# Minibinder mutations against barstar

A tryptophan sitting just ahead of an aspartate-rich loop marks this binding site on barstar, the barnase inhibitor, here from Janibacter. We compared mutants of a 65-residue helical minibinder against it, making each from the best design so far, called the baseline. All structures and binding effects were computed, and none was measured in a laboratory.

Target sequence: MGLYVKYNVGVAGLIAVADIAFPELMEVDGLVFIKARYAGFSQKTLDDWRERLGDDGAALARVVNNFVVWDELDVDGDGDDISDVMAAEFIAECWRARAAADFPDRNIVVEVVDQYGPTVVMYEPNV

Starting binder: SRKRTYLRMRAVYDEYAEKHGEGDPFELARRGVAELKRRGFEAEDAERMEPHLEFLFDRWQVAQQ

Predicted structure:
């Protein structure tokens, strides 16, 4: 086990996992976002999403704070989904811990949903 | 399986977006769905992809920087 981690994950791999599992969060206009994902959207695209979603802040947060296991990790296309779901559930628990630490007085929800495969979403209902 | 179908659609869309990856993300997604249908994917599967493809456009643009 130790040799597997040493030769297949390494220091850079561990840091990449940490960036996925414990991302920096930010607040913009009262909504909580994963900073790196929010930065990946142009203002035009954010405006287009707001228009499409009818100014639904929870829905906008779900669009931004979204980790699709089948897109963002190398997966076995011929295998079952068990490990894929386990990875999503692990990430979701980590996101919950980060959100609770950064925003202890907010009701931030993290879910694993079936959005074309296991997908982690984070949002605040009723915002 | 659903996973295999998803991954195949993503490969086709990624190729399509590489060629046609400039412009409006919602229009690119719509054109991507049409391309998936042209390539023989079931319409229901291809249309279910559209909201997801809209999100991917901005990630593609950031990666190109």
């Amino acid at each position: 086990m130790g040799l597997y981690v040493k030769y297949n994950v390494g220091v850079a791999g561990l840091i990449a996992v940490a960036d996925i599992a414990f991302p920096e969060l930010m607040e913009v206009d009262g909504l909580v976002f994963i900073k790196a994902r929010y930065a990946g959207f142009s203002q035009k695209t954010l405006d287009d999403w707001r228009e499409r979603l009818g100014d639904d802040g929870a829905a906008l947060a779900r669009v931004v704070n979204n980790f699709v296991v089948w897109d963002e990790l190398d997966v076995d296309g011929d295998g079952d989904d068990i490990s894929d779901v386990m990875a999503a559930e692990f990430i979701a628990e980590c996101w919950r811990a980060r959100a609770a630490a950064d925003f202890p007085d907010r009701n931030i929800v993290v879910e694993v949903v079936d959005q074309y495969g296991p997908t982690v979403v984070m949002y605040e209902p009723n915002v | 399986s659903r996973k295999r179908t998803y991954l195949r659609m993503r490969a086709v869309y990624d190729e399509y977006a590489e060629k046609h990856g400039e412009g409006d993300p919602f229009e690119l997604a719509r054109r991507g769905v049409a391309e998936l249908k042209r390539r023989g994917f079931e319409a229901e599967d291809a249309e279910r992809m559209e909201p997801h493809l809209e999100f991917l456009f901005d990630r593609w643009q950031v990666a190109q920087q």

## Lys3 to Leu and Met9 to Leu

Carrying Lys3 to Leu and Met9 to Leu, the binder was predicted to bind far worse than the baseline. In helix 1, Lys3 had rested against the target's Trp70, hydrogen-bonded to the acidic loop's backbone and formed salt bridges with Asp81 and Asp84. Met9 had touched target Tyr116. The mutant could not be placed reliably. Losing the lysine's charge was a plausible cause, though the mutations were not separated.

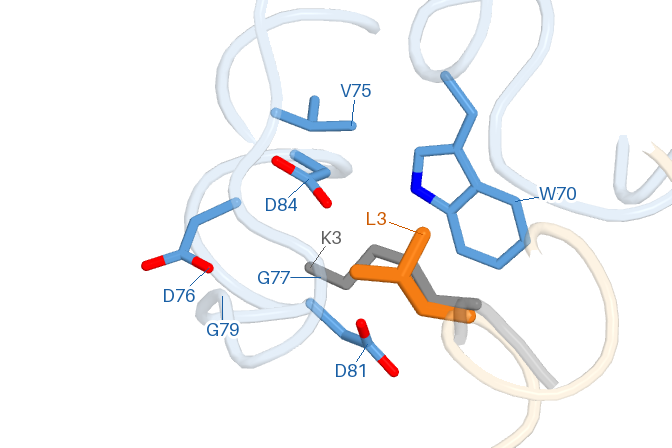
Lys3 to Leu, with the old side chain gray, the new one orange and target residues including Trp70, Asp81 and Asp84 blue. Dashes in these pictures mark polar contacts in a single prediction; the text goes by what most predictions agree on, which may be fewer bonds.

## Arg48 to Val and Pro51 to Gly

In our computational screen, Arg48 to Val with Pro51 to Gly was predicted to leave binding about unchanged. In helix 3, valine kept arginine's contact with target Tyr116, while glycine gave up only a glancing touch on Trp49. Neither was kept.

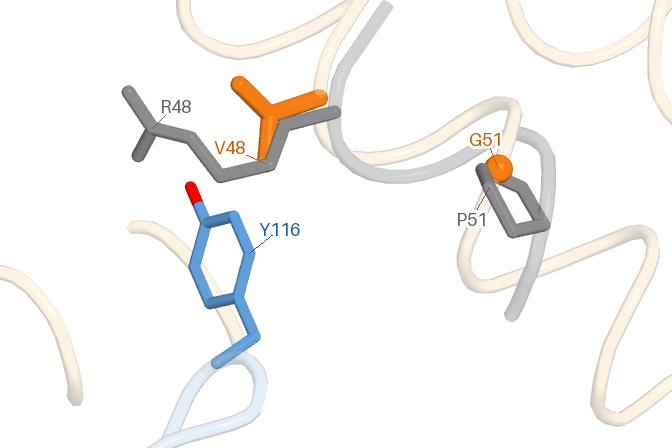
Arg48 to Val and Pro51 to Gly, with target Tyr116.

## Arg59 to Gln

Arg59 to Gln, when placed in the baseline, left modelled binding about where it was. This helix 3 arginine had hydrogen-bonded to the target's Asn66 backbone but sat near its positive Arg37. Glutamine removed both the bond and the likely repulsion, which may have cancelled out.

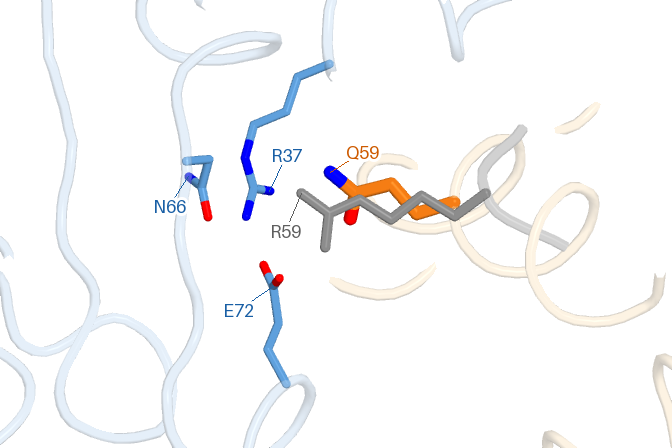
Arg59 to Gln, with target Arg37, Asn66 and Glu72.

## Leu7 to Met

With Leu7 changed to Met, binding was expected to stay level with the baseline. The helix 1 side chain shifted from target Val75 to Gly77, apparently an even trade, and leucine stayed.

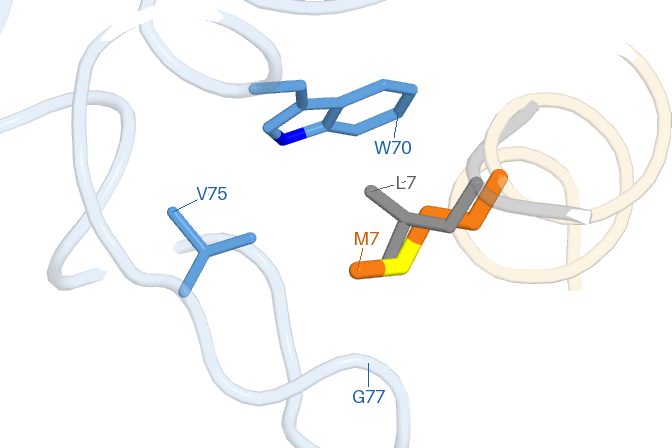
Leu7 to Met, with target Trp70, Val75 and Gly77.

## Lys3 to Gln and Val62 to Ser

Carrying Lys3 to Gln and Val62 to Ser, the binder was predicted to bind worse. No dependable bound structure emerged. Glutamine can donate hydrogen bonds but cannot replace lysine's salt bridges, and serine offers less surface than the valine that had met target Gly40. Either change could have contributed.

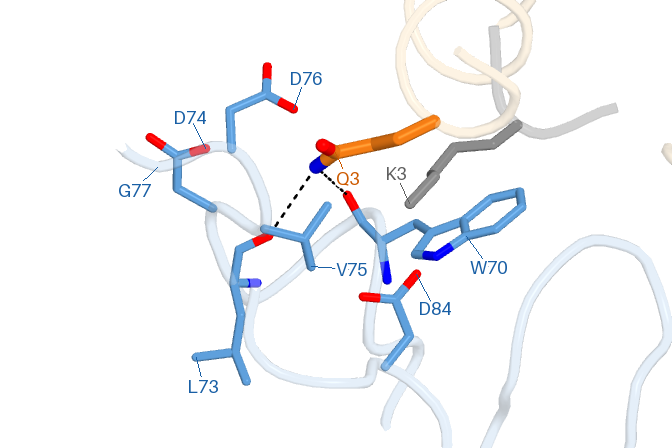
Lys3 to Gln, with target Trp70, Asp76 and Asp84.

## Arg59 to Leu

Our screen predicted that Arg59 to Leu would leave binding essentially unchanged. Leucine made no lasting target contact, while binder Asp58 gained a hydrogen bond to the target's Ser42 backbone. The arginine seemed dispensable, but the baseline stood.

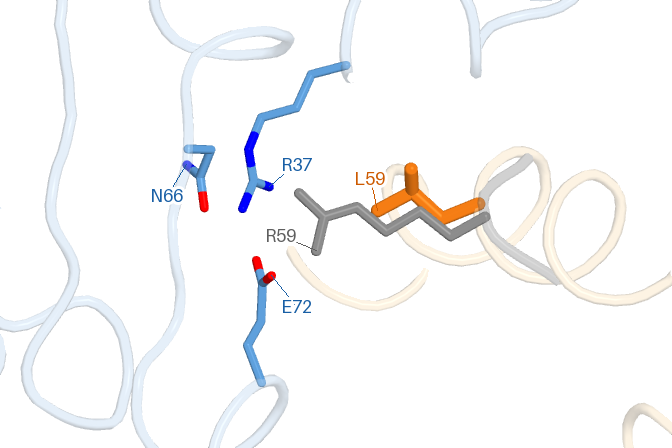
Arg59 to Leu, with target Arg37, Asn66 and Glu72.

## Phe55 to Ile

Phe55 to Ile, when placed in the baseline, shifted predicted binding favorably and was carried forward. In helix 3, phenylalanine had leaned on target Val63, whereas isoleucine settled against Trp49. The smaller, branched side chain may have fitted this hydrophobic patch better. Nearby, binder His52 lost its hydrogen bond to target Asp71 and gained contact with Gln115.

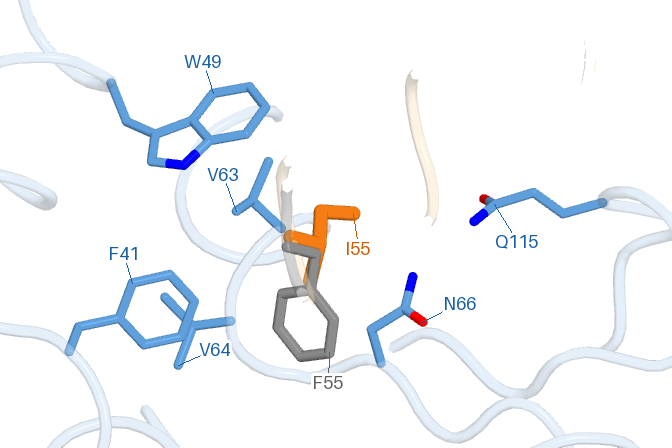
Phe55 to Ile, with target Phe41, Trp49 and Val63.

## Arg4 to Glu

Once Arg4 became Glu, binding was expected to stay level. A salt bridge from helix 1 to target Asp78 gave way to neighboring negative charges, so the contacts did not explain the tolerance. Arginine was retained.

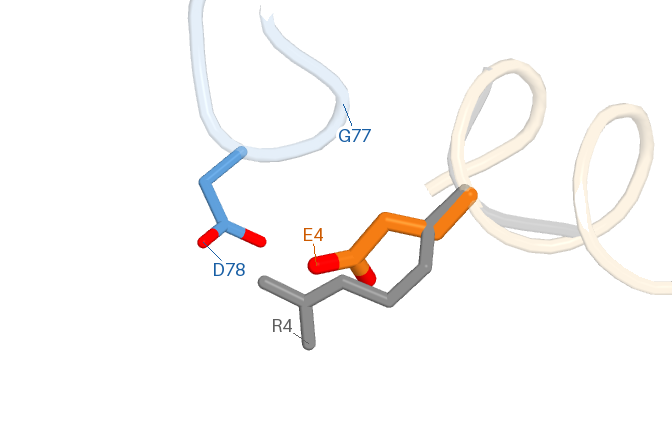
Arg4 to Glu, with target Gly77 and Asp78.

## His52 to Arg

Carrying His52 to Arg, the binder was predicted to bind better and became the baseline. The helix 3 arginine preserved histidine's contacts with target Val68 and Gln115 and added a hydrogen bond to Thr119, though it no longer lay against Tyr116. Longer reach, and a positive charge near target Asp71, probably helped.

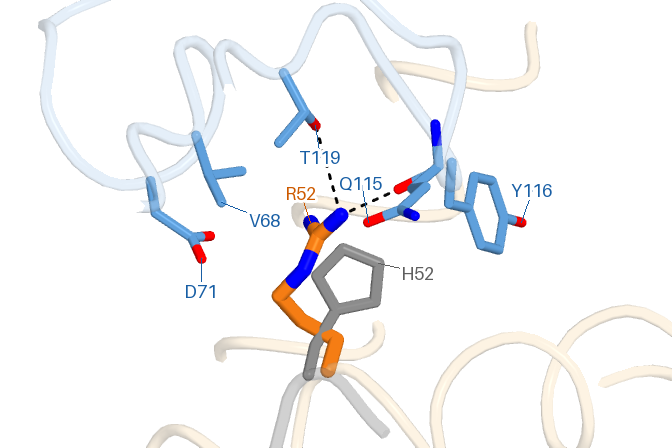
Binder His52 to Arg, with target Val68, Asp71, Gln115 and Thr119.

## Thr5 to Leu

In our screen, Thr5 to Leu was predicted to strengthen binding, and it was kept. Threonine had only grazed target Tyr116, and leucine made no consistent contact, so the benefit looked indirect. Leucine favors helices more than threonine does and may have steadied helix 1. Elsewhere, contacts around target Tyr116 rearranged, and binder Arg52 gained a salt bridge with target Asp71.

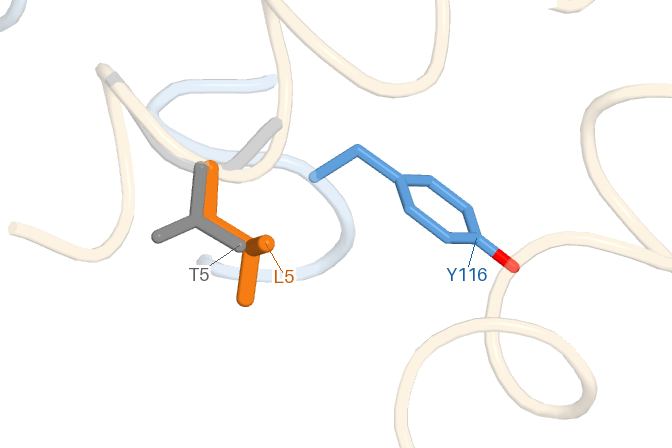
Thr5 to Leu, with target Tyr116.

## Arg59 to Gln, revisited

Arg59 to Gln, placed in the updated baseline, left computed binding about where it was and was not adopted. By now arginine formed a salt bridge with target Glu72 while still sitting near Arg37. Glutamine kept only the contact with Phe41, perhaps again shedding attraction and repulsion together.

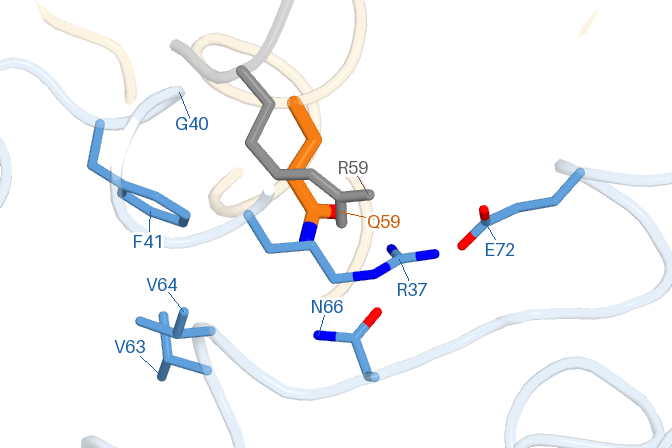
Arg59 to Gln, with target Arg37, Phe41 and Glu72.

## Phe26 to Arg

With Phe26 changed to Arg, binding was expected to increase, and the mutant became the baseline. The helix 2 phenylalanine had covered the target's Asp48, Trp49 and Arg52. Arginine touched only target Arg52, a like charge, so its own contacts did not account for the gain. Shifts elsewhere may have mattered: binder Asp24 formed a salt bridge with target Lys44, and binder Ile55 reached target Phe41.

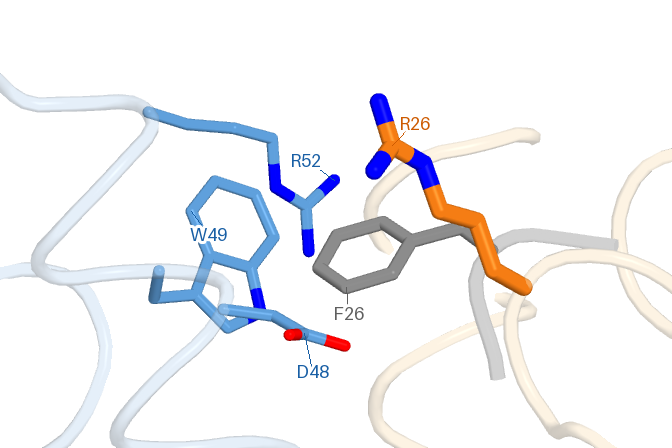
Phe26 to Arg, with target Asp48, Trp49 and Arg52.

## Pro51 to Asp and Arg59 to Gln

Carrying Pro51 to Asp and Arg59 to Gln, the binder was predicted to bind better, and both mutations went forward. Aspartate lay against target Trp49, as proline had, while glutamine only brushed Gly40 and Phe41. Arg59 to Gln alone had been neutral, which hinted at a role for Asp51, but neither mutation was isolated on this baseline.

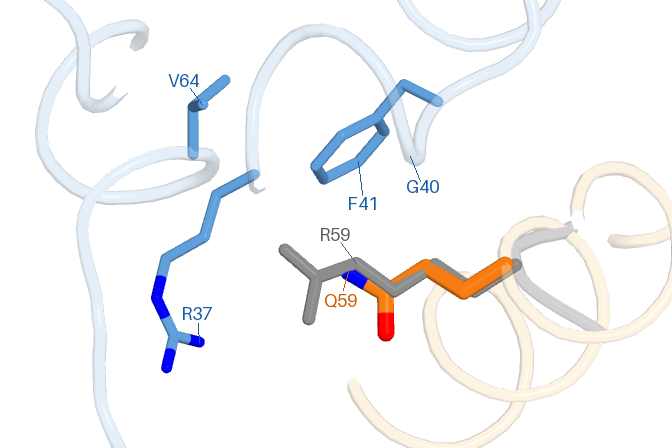
Arg59 to Gln, with target Arg37, Gly40 and Phe41.

## Asp51 to Thr

Our screen predicted that Asp51 to Thr would weaken binding sharply. Both side chains touched target Trp49, so direct contacts offered little explanation. Aspartate's charge may have mattered, or threonine's branching near the backbone may have disturbed helix 3.

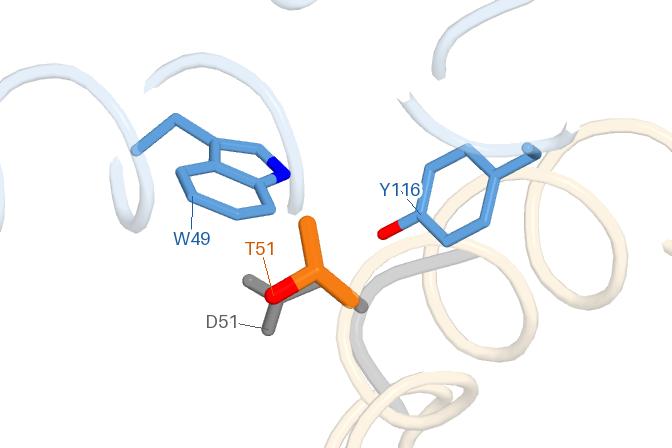
Asp51 to Thr, with target Trp49 and Tyr116.

## Pro25 to Leu

Pro25 to Leu, when placed in the baseline, caused a large unfavorable shift in predicted binding. Both residues merely skimmed target Thr45. Proline often suits the start of a helix, and here its rigidity may have held helix 2 in position.

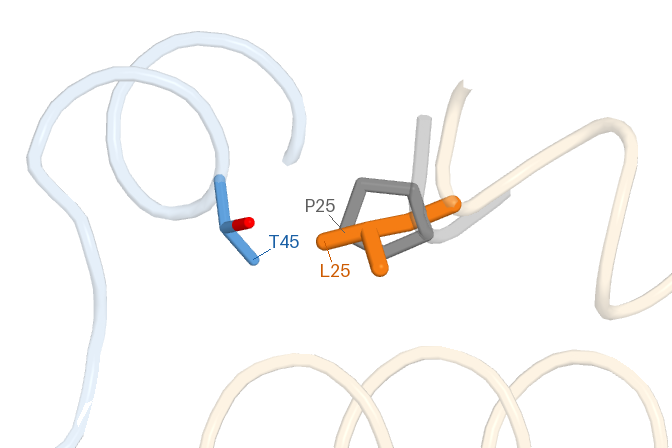
Pro25 to Leu, with target Thr45.

## Arg10 to Ala

Once Arg10 became Ala, binding was expected to decrease. Arginine had reached from helix 1 to form a salt bridge with target Asp71. Short, uncharged alanine made no stable contact, which likely explained the loss.

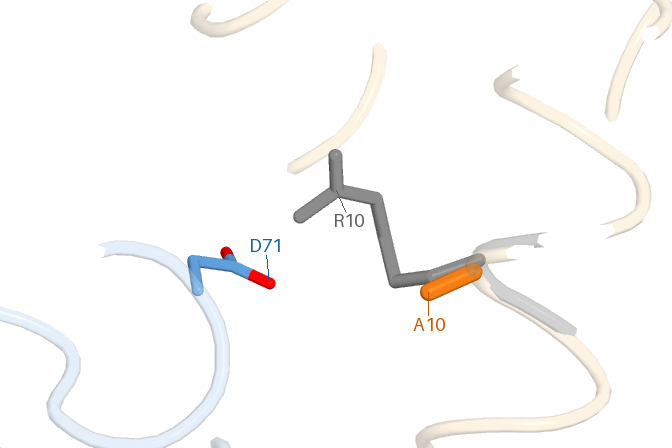
Arg10 to Ala, with target Asp71.

## Lys3 to Phe and Asp51 to Phe

Carrying Lys3 to Phe and Asp51 to Phe, the binder was predicted to bind far worse. Phe3 still lay against the target's Trp70 and acidic loop, but without lysine's hydrogen bonds and salt bridges. At position 51, contact moved from target Trp49 to Val63. Either replacement of a charge with a bulky ring could have been costly.

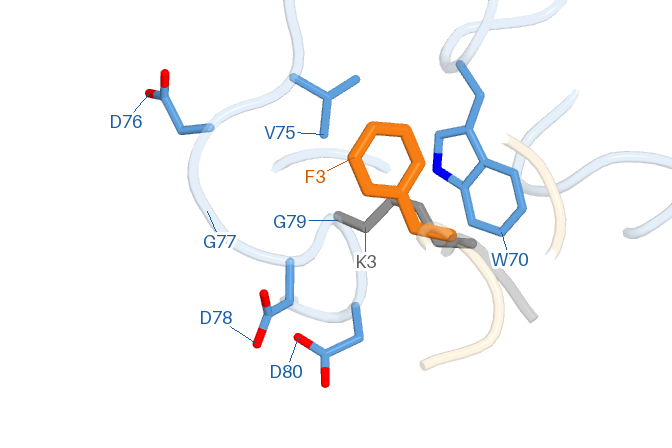
Lys3 to Phe, with target Trp70, Val75, Asp78 and Gly79.

## Leu56 to Lys

In our screen, Leu56 to Lys was predicted to weaken binding. Both residues scarcely reached target Asp71, and lysine formed no salt bridge with it. The charge may instead have upset hydrophobic packing around the binder's helix 3.

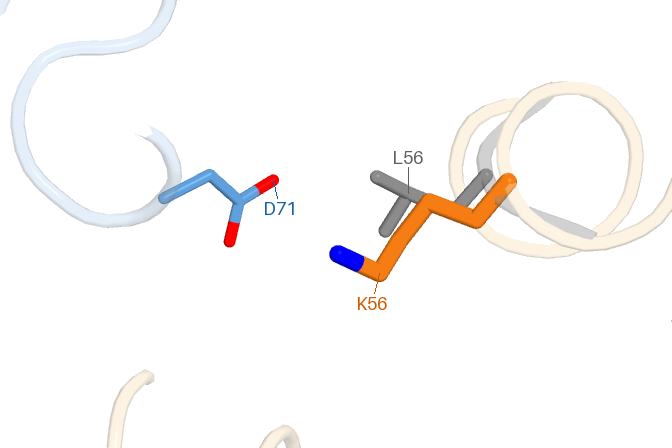
Leu56 to Lys, with target Asp71.

## Leu56 to Ile

Leu56 to Ile, when placed in the baseline, left modelled binding about where it was. Contact with target Asp71 remained marginal, consistent with a position that mainly needed to be hydrophobic. Leucine stayed.

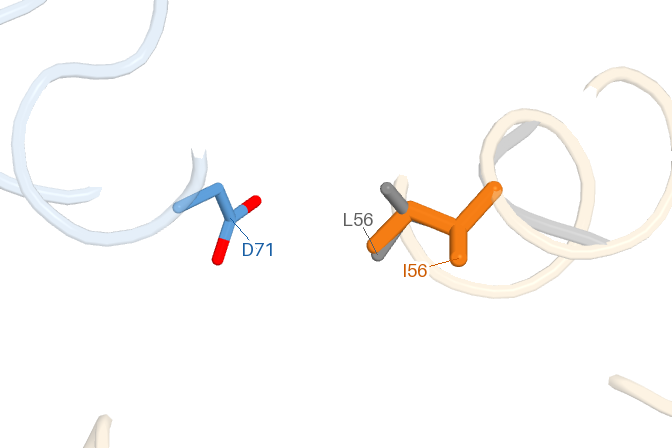
Leu56 to Ile, with target Asp71.

## The resulting design

The best design combined Thr5 to Leu, Phe26 to Arg, Pro51 to Asp, His52 to Arg, Phe55 to Ile and Arg59 to Gln. It was predicted to bind far better than the start, with a confidently modelled interface.

Final binder: SRKRLYLRMRAVYDEYAEKHGEGDPRELARRGVAELKRRGFEAEDAERMEDRLEILFDQWQVAQQ

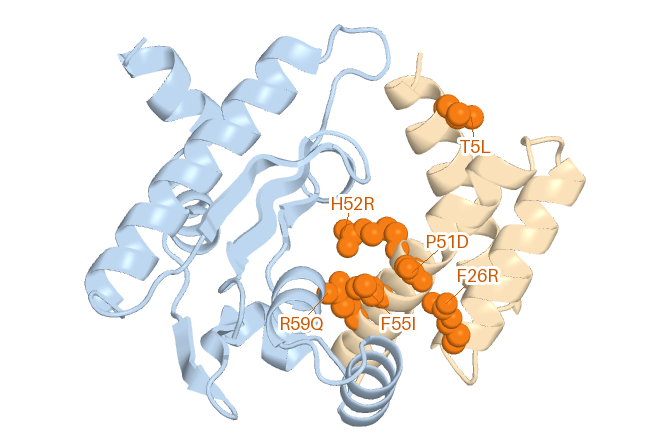
The final complex, with the target pale blue, the binder pale orange and side chains that differ from the start as orange spheres.

## What barstar wants from a binder

The predictions favored positive side chains facing the target's acidic surface. Binder Lys3 lay across target Trp70 and engaged the loop backbone, Asp81 and Asp84, while binder Arg10 and Arg52 paired with target Asp71. Every mutant lacking Lys3 fared worse, although each carried a second mutation. The aromatic binder Tyr6 also met target Trp70, Asp71 and Tyr116, but was never varied.

Around target Trp49, the predictions favored a compact hydrophobic isoleucine at binder position 55, aspartate at 51 and, for less clear reasons, arginine at 26. Binder Glu54, Asp58 and Val62 extended this face with a salt bridge, hydrogen bonds and packing respectively, though they too went untested. With little direct contact, Leu5, Pro25 and a hydrophobic residue at 56 were preferred, probably for supporting the fold.

Binder positions 4, 7, 48 and 59 tolerated the substitutions tried. The predictions argued against removing the charge at 3 or 10, putting threonine at 51, swapping Pro25 for leucine or placing lysine at 56.